# Antibody contacts with a hydrogenase maturation protease

The target was a hydrogenase maturation protease from Halobacteroidaceae.

Target sequence: MSYRLAVIGLGDIRKQDKGVAIYLIEKLKVMFSEKLDISFINGGADGEDLFETLQSIQAEKVVILDTMRELIQPGELDYLIIKPTESKSLKELLMVTIGIFSDSWGKKLSTALSDKFYDILNKISNIIKDLLN

Starting antibody Fv: VH: QVQLQQSGPRLVRPSQTLSLTCAISGDSISSLEYLWSWIRQSPSRGLEWLGRTSLGNGPTNDYAVSVKSRITVNPDTSRNQFTLQLNSVTPEDTALYYCARIVRLVGHLIFDYWGQGTLVTVSS VL: QSALTQPASVSGSPGQSITISCTGTSSDVGYNSYVSWYQQHPDKAPKVLLYDVSKRASGVSSRFSGSKSGNTASLTISGLQAEDQADYHCSSITTNNQWVFGGGTKLTVL

Modelled complex:
Amino acid sequence: MSYRLAVIGLGDIRKQDKGVAIYLIEKLKVMFSEKLDISFINGGADGEDLFETLQSIQAEKVVILDTMRELIQPGELDYLIIKPTESKSLKELLMVTIGIFSDSWGKKLSTALSDKFYDILNKISNIIKDLLN
Amino acid sequence: QVQLQQSGPRLVRPSQTLSLTCAISGDSISSLEYLWSWIRQSPSRGLEWLGRTSLGNGPTNDYAVSVKSRITVNPDTSRNQFTLQLNSVTPEDTALYYCARIVRLVGHLIFDYWGQGTLVTVSS
Amino acid sequence: QSALTQPASVSGSPGQSITISCTGTSSDVGYNSYVSWYQQHPDKAPKVLLYDVSKRASGVSSRFSGSKSGNTASLTISGLQAEDQADYHCSSITTNNQWVFGGGTKLTVL
């Protein structure tokens, strides 16, 4: 019932690069399909369900994939590690925030982010592998 | 619900350090959803963002260019509060100081909760 | 200071509509969708009204609407009410990741 790791993607596939975390979750689910102790979760478009999702997850570690158009260089990743003090079951929470190029309406990544997609996927895949060790 | 309660001196001498504290209730300073910031307001400059807590481990512009050589914003997780330290103040630093919460989640980047404000006078 | 330019004051009668402009540059208002508006009553902290140019914050009346064209954003308040009398501040984020504010607009409801 409990997982070693849950990976939660936040995003909106209708707004170009705001969907990247959802596309990443879909690919990661395939890449780690033989790992039964990892859960991959779509956390919603505006993050409105994130707190409820965090309350209901039974995982030792959580990774949140988020997006931000400003403050982070487009195509780059920012990392925030949080060690919860009030929860004994959740030991570590990592927020990976992806700098994006565009949040216009559209159901595809911008060309600029699409060109970087597999580099980002590989970085997140390595993070997952490291957290499972 | 969420409240930001400010404290600190209201009179500071030129060249001294201005220190203000913002205590958070109804929320955690360690929440992944938010950043925590200081903003000041004066008749001559209007609202002016001063700085915020760090985003993460990447390159950051945590402080306003105008004050970045003099400012520090420090979280204190044990007390669920954060501070502003502004060194070497001058009368031009006289302002109404606010702490404010930034919504970082999904990149909203707005100030959705503000403290009550502290009017700080810098005068000899 | 990359200040955003707002009119110093505007006025209107109850029931009318008014528009407050906020003019920046291609490095802030013209660059991105991070345009927000704050209402500030006397002796109170600002309160967020709109973000992402036109999205209303929770609990904000549909009488408040926002738009942007080029380097200029606009806040429109329809059906003016006495409690709308306040200062209004626009805000954006620059390409150098700095929050900037307009100088503020005092709205008087006559």

All structures and effects on binding described here came from computational prediction, and none was measured in a laboratory.

## The light chain near target Lys15

Trial 1 changed L:Lys55 to Thr, and predicted affinity was about the same. (H: and L: mark the binder's heavy and light chains, target residues have no prefix, and each chain is numbered sequentially.) This CDR-L2 lysine lay close to another positive residue, Lys15, whereas threonine made no lasting contact. Any repulsion between the lysines was probably minor. The starting design remained the incumbent, the best design so far and the basis for the next trial.

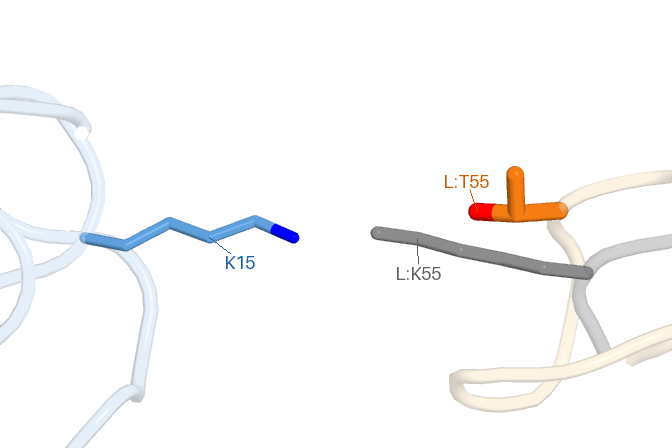
L:Lys55 to Thr beside Lys15, with the old side chain in gray, the new one in orange and the target in blue. These views use one predicted model apiece and draw its polar contacts as dashes; the text counts only contacts that most of the models share.

## The target's strands and adjoining loops

Trial 2 combined H:Leu55 to Ile, H:Gly56 to His and H:Leu109 to Met, for a large predicted loss. In CDR-H2, H:Leu55 had rested against Met68, Ile72 and Asp78, while H:Gly56 grazed Asp78 and Tyr79. In CDR-H3, H:Leu109 had met Met68, Glu70 and Leu71. The variant could not be placed reliably on the target, so its contacts were unknown. Crowding was plausible, but no single mutation could be blamed.

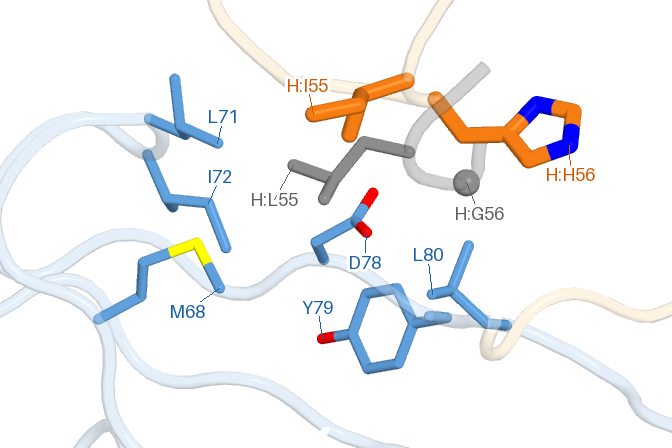
H:Leu55 to Ile and H:Gly56 to His, shown with Met68, Ile72, Asp78 and Tyr79.

Trial 3 made H:Leu32 to Asp, H:Leu109 to Val and L:Ile93 to Leu, and the result was expected to be a much weaker binder. H:Leu32 of CDR-H1 had occupied a hydrophobic patch formed by Ile64, Ile82, Leu93 and Met95, and L:Ile93 of CDR-L3 had leaned on Glu70. No dependable complex emerged. Burying a carboxylate among nonpolar side chains is costly, which made the aspartate a suspect, although the other mutations may also have contributed.

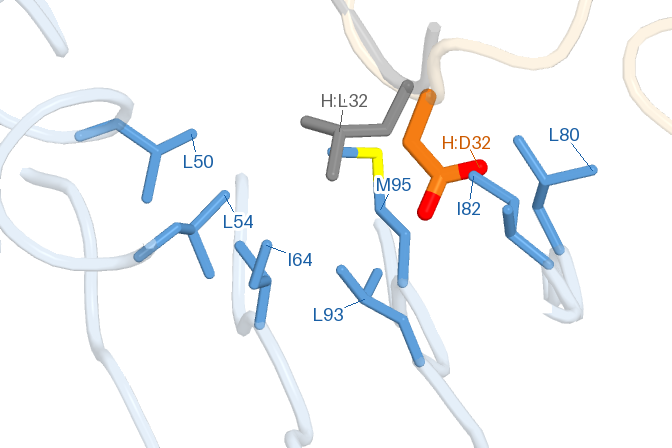
H:Leu32 to Asp, laid onto the incumbent's pose among Ile64, Ile82, Leu93 and Met95.

In trial 4, H:Leu55 to Tyr, H:Leu109 to Tyr and L:Tyr31 to Trp were together predicted to be very harmful. Both leucines had contacted Met68, while L:Tyr31 of CDR-L1 only brushed Arg69 and Glu70. The new binding arrangement was uncertain. Two aromatic rings may have been too bulky for the space around Met68, though neither was tested alone. The starting design was still the incumbent.

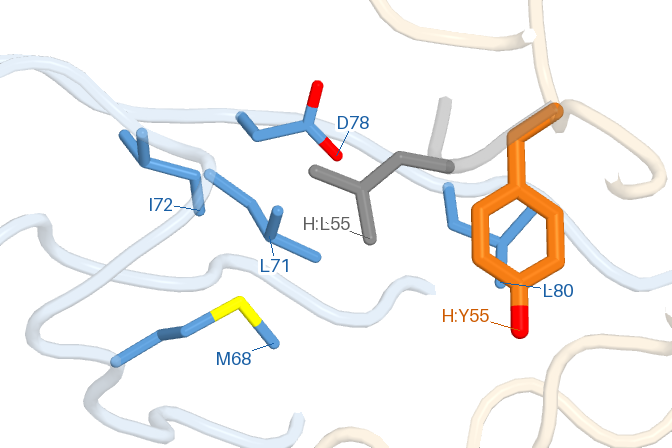
H:Leu55 to Tyr, superimposed on the incumbent's pose near Met68, Ile72 and Asp78.

Trial 5 changed H:Gly58 to Lys, and predicted affinity was much higher. The CDR-H2 glycine had offered only a hydrogen bond from its backbone to Asp78. Lysine kept that bond and added a salt bridge with Glu76. The gain probably came from reaching an acidic side chain on the same target strand while preserving the backbone contact. This variant became the incumbent.

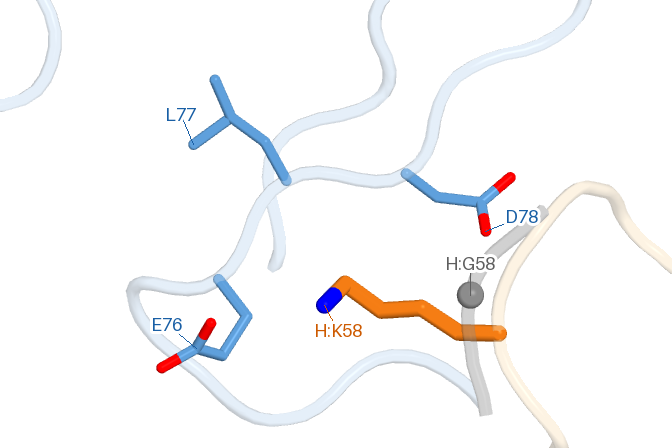
H:Gly58 to Lys alongside Glu76, Leu77 and Asp78.

## CDR-H3 and the surrounding contacts

Trial 6, H:Val106 to Arg, was far inferior by the score. Valine had lain against Leu10, with its backbone hydrogen-bonded to Lys18 and Asp66. The arginine variant had no trustworthy placement. A long, charged side chain may have been a poor partner for Leu10 and may have disturbed those backbone bonds.

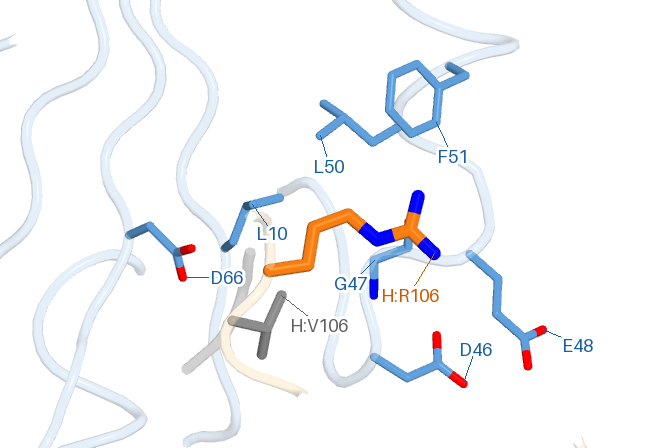
H:Val106 to Arg, shown with Leu10, Asp46, Leu50 and Asp66.

Trial 7 brought together H:Glu33 to Leu, H:Asn57 to Ile and L:Asn97 to Trp, and predicted affinity was much lower. H:Glu33 had touched Phe51. H:Asn57 and L:Asn97 had rested on Tyr79 and Leu71, respectively, each hydrogen-bonding to its partner's backbone. Neither replacement could reproduce an asparagine's small amide, a possible cause of the loss. However, the complex was too uncertain to show new contacts, and the three effects could not be separated.

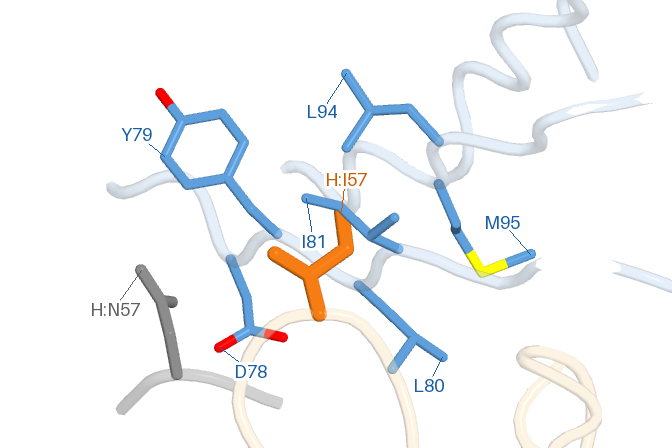
H:Asn57 to Ile, overlaid on the incumbent's pose beside Asp78, Tyr79 and Leu80.

Trial 8 changed H:His108 to Arg and gave a predicted gain. Histidine had scarcely reached Asp46, whereas arginine hydrogen-bonded to that residue's backbone. Nearby, H:Gly107 gained a backbone-to-backbone hydrogen bond with Thr67 and H:Arg104 settled against Met95, while H:Leu105 lost contact with Leu10. The longer side chain seemed to bridge a gap to the target loop, with some adjustment of CDR-H3. The mutation joined H:Lys58 in the incumbent.

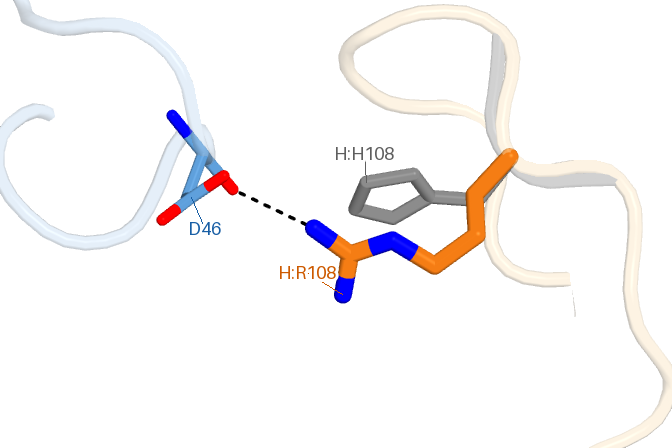
H:His108 to Arg next to Asp46.

Trial 9 applied H:Val106 to Arg to this new incumbent, and the predicted loss was again large. Here valine had contacted both Leu10 and Asp46 and still made its backbone bonds to Lys18 and Asp66. With arginine, the binding geometry was once more unresolved. Having acidic residues nearby was apparently not enough to make this position suit a positive charge.

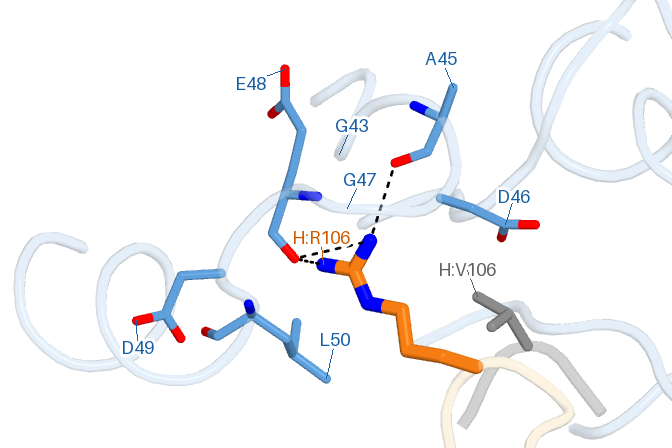
H:Val106 to Arg near Ala45, Asp46, Glu48 and Asp49.

Trial 10 combined H:Ser30 to Asp, H:Asn57 to Ser and H:Arg104 to Gly. The variant was expected to be a far weaker binder. H:Ser30 had only skimmed Ile82, but H:Asn57 had contacted Tyr79 and paired with its backbone, and H:Arg104 had lain on Met95 while hydrogen-bonding to Thr97. No reliable model of the complex resulted. Shortening the two well-engaged residues could have removed support, and glycine could have loosened CDR-H3, but neither explanation was isolated.

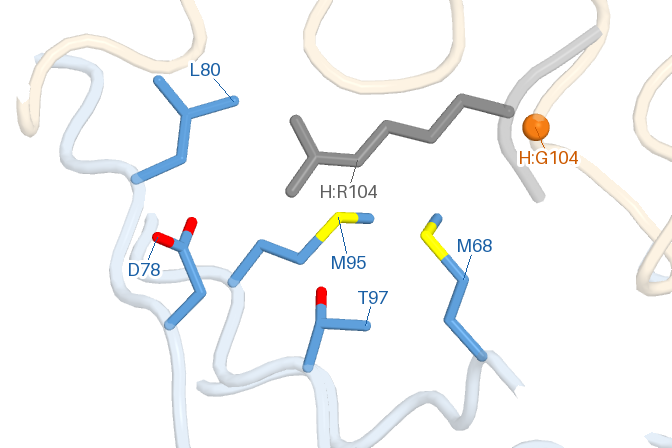
H:Arg104 to Gly, laid onto the incumbent's pose with Met68, Asp78, Met95 and Thr97.

## Backbone hydrogen bonds around Leu71 and Asp78

Trial 11, L:Asn97 to Val, was predicted to be strongly harmful. Valine preserved this CDR-L3 position's packing against Leu71, but it could not make asparagine's hydrogen bond to the Leu71 backbone. Elsewhere, H:Leu55 lost contact with Asp78 and H:Arg104 with Met95, while H:Leu105 regained Leu10. The comparison suggested that the polar bond mattered, even though the partner was a hydrophobic residue.

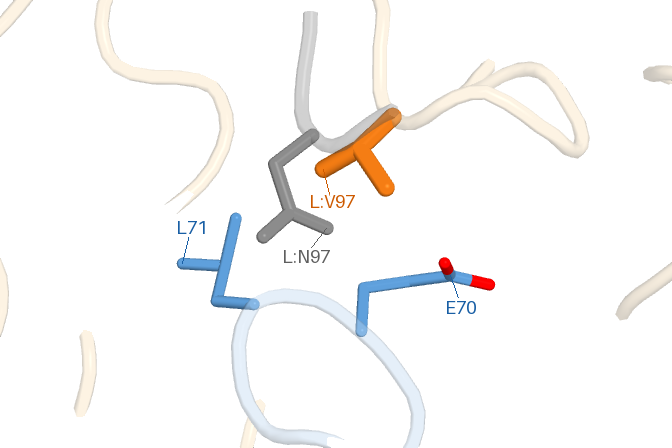
L:Asn97 to Val beside Glu70 and Leu71.

Trial 12 changed H:Gly56 to Leu, which was far inferior to the incumbent by the score. In the incumbent, the glycine backbone hydrogen-bonded to Asp78, and leucine exchanged that bond for contact with Leu80. Its neighbor H:Leu55 came off Met68, although H:Arg104 gained contact with Met68 and L:Tyr34 with Arg69. The added packing apparently did not compensate for disturbing CDR-H2.

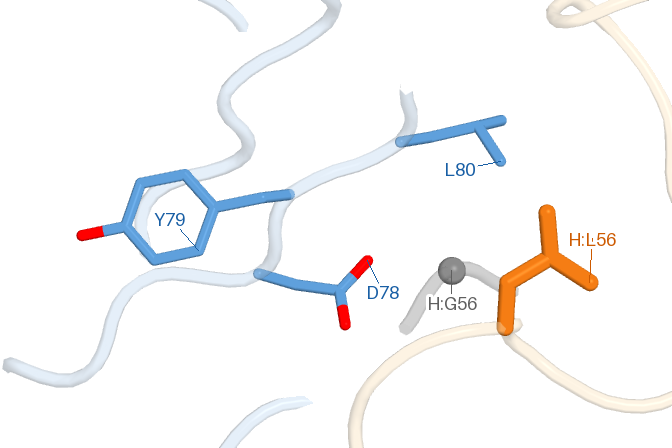
H:Gly56 to Leu alongside Asp78, Tyr79 and Leu80.

## Side-chain fit across the binding loops

Trial 13 made H:Leu32 to Tyr, H:Val106 to Tyr and L:Asn32 to Gln, and predicted affinity was higher. H:Tyr32 kept leucine's hydrophobic partners and also reached Leu54, on a target helix. H:Tyr106 retained valine's contacts while lying against Gly44 and Ala45 and hydrogen-bonding to their backbones. In CDR-L1, L:Gln32 stayed against Arg69 and traded a hydrogen bond to Glu70 for bonds to Arg69 and the Phe101 backbone. Meanwhile, H:Arg108 switched from bonding the backbone of Asp46 to a salt bridge with its side chain, and H:Arg104 left Met95.

Each larger residue reached additional partners, so none could be given sole credit. The accommodation of tyrosine at H:106 did suggest that bulk alone had not been arginine's problem there. All three mutations passed into the incumbent.

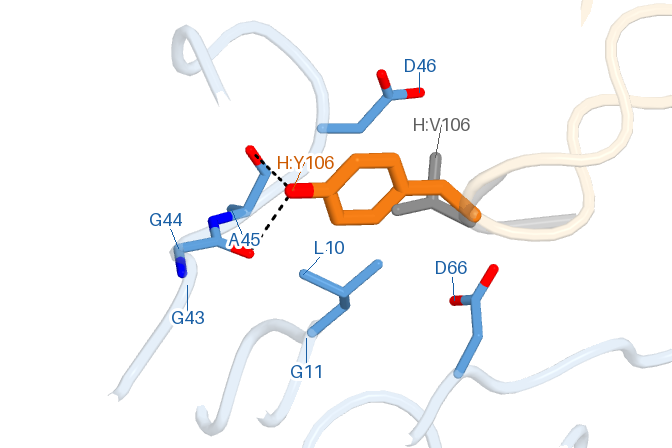
H:Val106 to Tyr, shown with Leu10, Gly44, Ala45, Asp46 and Asp66.

Trial 14, H:Gly56 to Ala, produced a large predicted loss. Alanine lacked glycine's backbone bond to Asp78 and made only glancing contact with Asp78, Tyr79 and Leu80. The backbone bonds from H:Asn57 to Tyr79 and from H:Lys58 to Asp78 also disappeared, as did the contact of H:Leu55 with Met68. New contacts elsewhere, including a salt bridge from H:Arg104 to Asp78, did not make up the difference. Since both alanine and leucine fared badly, the loop probably depended on glycine's small size or unusual backbone freedom.

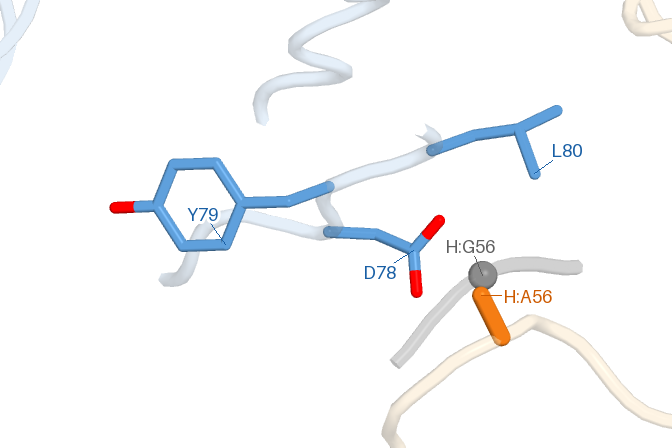
H:Gly56 to Ala near Asp78, Tyr79 and Leu80.

In trial 15, H:Leu109 to Pro left predicted affinity much lower, and the incumbent stood. Leucine had nestled against Met68 and Leu71, while the proline variant could not be positioned with confidence. Proline has less reach, restricts the backbone and lacks an amide hydrogen, so it may have both removed packing and distorted CDR-H3.

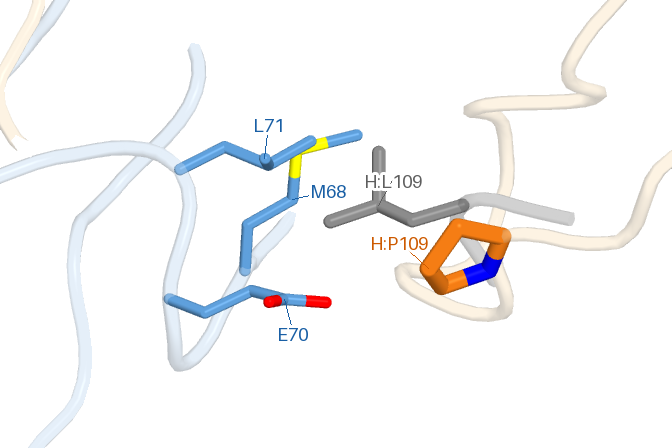
H:Leu109 to Pro beside Met68, Glu70 and Leu71.

## The interface as a whole

The best design was that of trial 13, which was expected to be a much stronger binder than the start. It carried H:Leu32 to Tyr, H:Gly58 to Lys, H:Val106 to Tyr, H:His108 to Arg and L:Asn32 to Gln.

Final sequence: VH: QVQLQQSGPRLVRPSQTLSLTCAISGDSISSYEYLWSWIRQSPSRGLEWLGRTSLGNKPTNDYAVSVKSRITVNPDTSRNQFTLQLNSVTPEDTALYYCARIVRLYGRLIFDYWGQGTLVTVSS VL: QSALTQPASVSGSPGQSITISCTGTSSDVGYQSYVSWYQQHPDKAPKVLLYDVSKRASGVSSRFSGSKSGNTASLTISGLQAEDQADYHCSSITTNNQWVFGGGTKLTVL

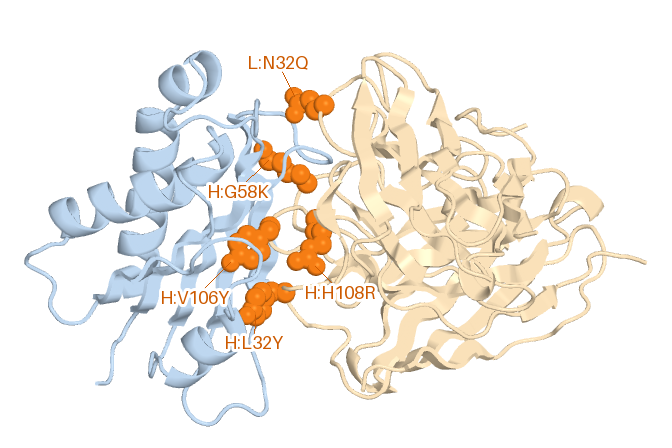
The whole final complex, with the target in pale blue, the binder in pale orange and the side chains that differ from the start as orange spheres.

The predictions favored a CDR-H2 held by backbone hydrogen bonds against the target strand from Glu76 to Tyr79, with glycine at H:56 and a lysine at H:58 to reach Glu76. They also favored arginine at H:108, facing Asp46, and asparagine at L:97, bonded to the Leu71 backbone. Single mutations supported each of these preferences.

Nonpolar packing in the best model came from H:Tyr32 on the patch around Ile64 and Leu93, H:Tyr106 against Leu10, and H:Leu55 and H:Leu109 around Met68. The two tyrosines and the polar L:Gln32 were favored only as a group. The case for keeping H:Leu55 and the hydrogen-bonding H:Asn57 and H:Arg104 likewise rested on combined mutations.

The predictions argued against adding a side chain at H:56, placing arginine at H:106 or proline at H:109, and losing the amide at L:97. Less directly, they argued against a charge at H:32 and aromatic bulk around Met68. Overall, they favored side chains that reached new partners while leaving the binder's backbone hydrogen bonds in place.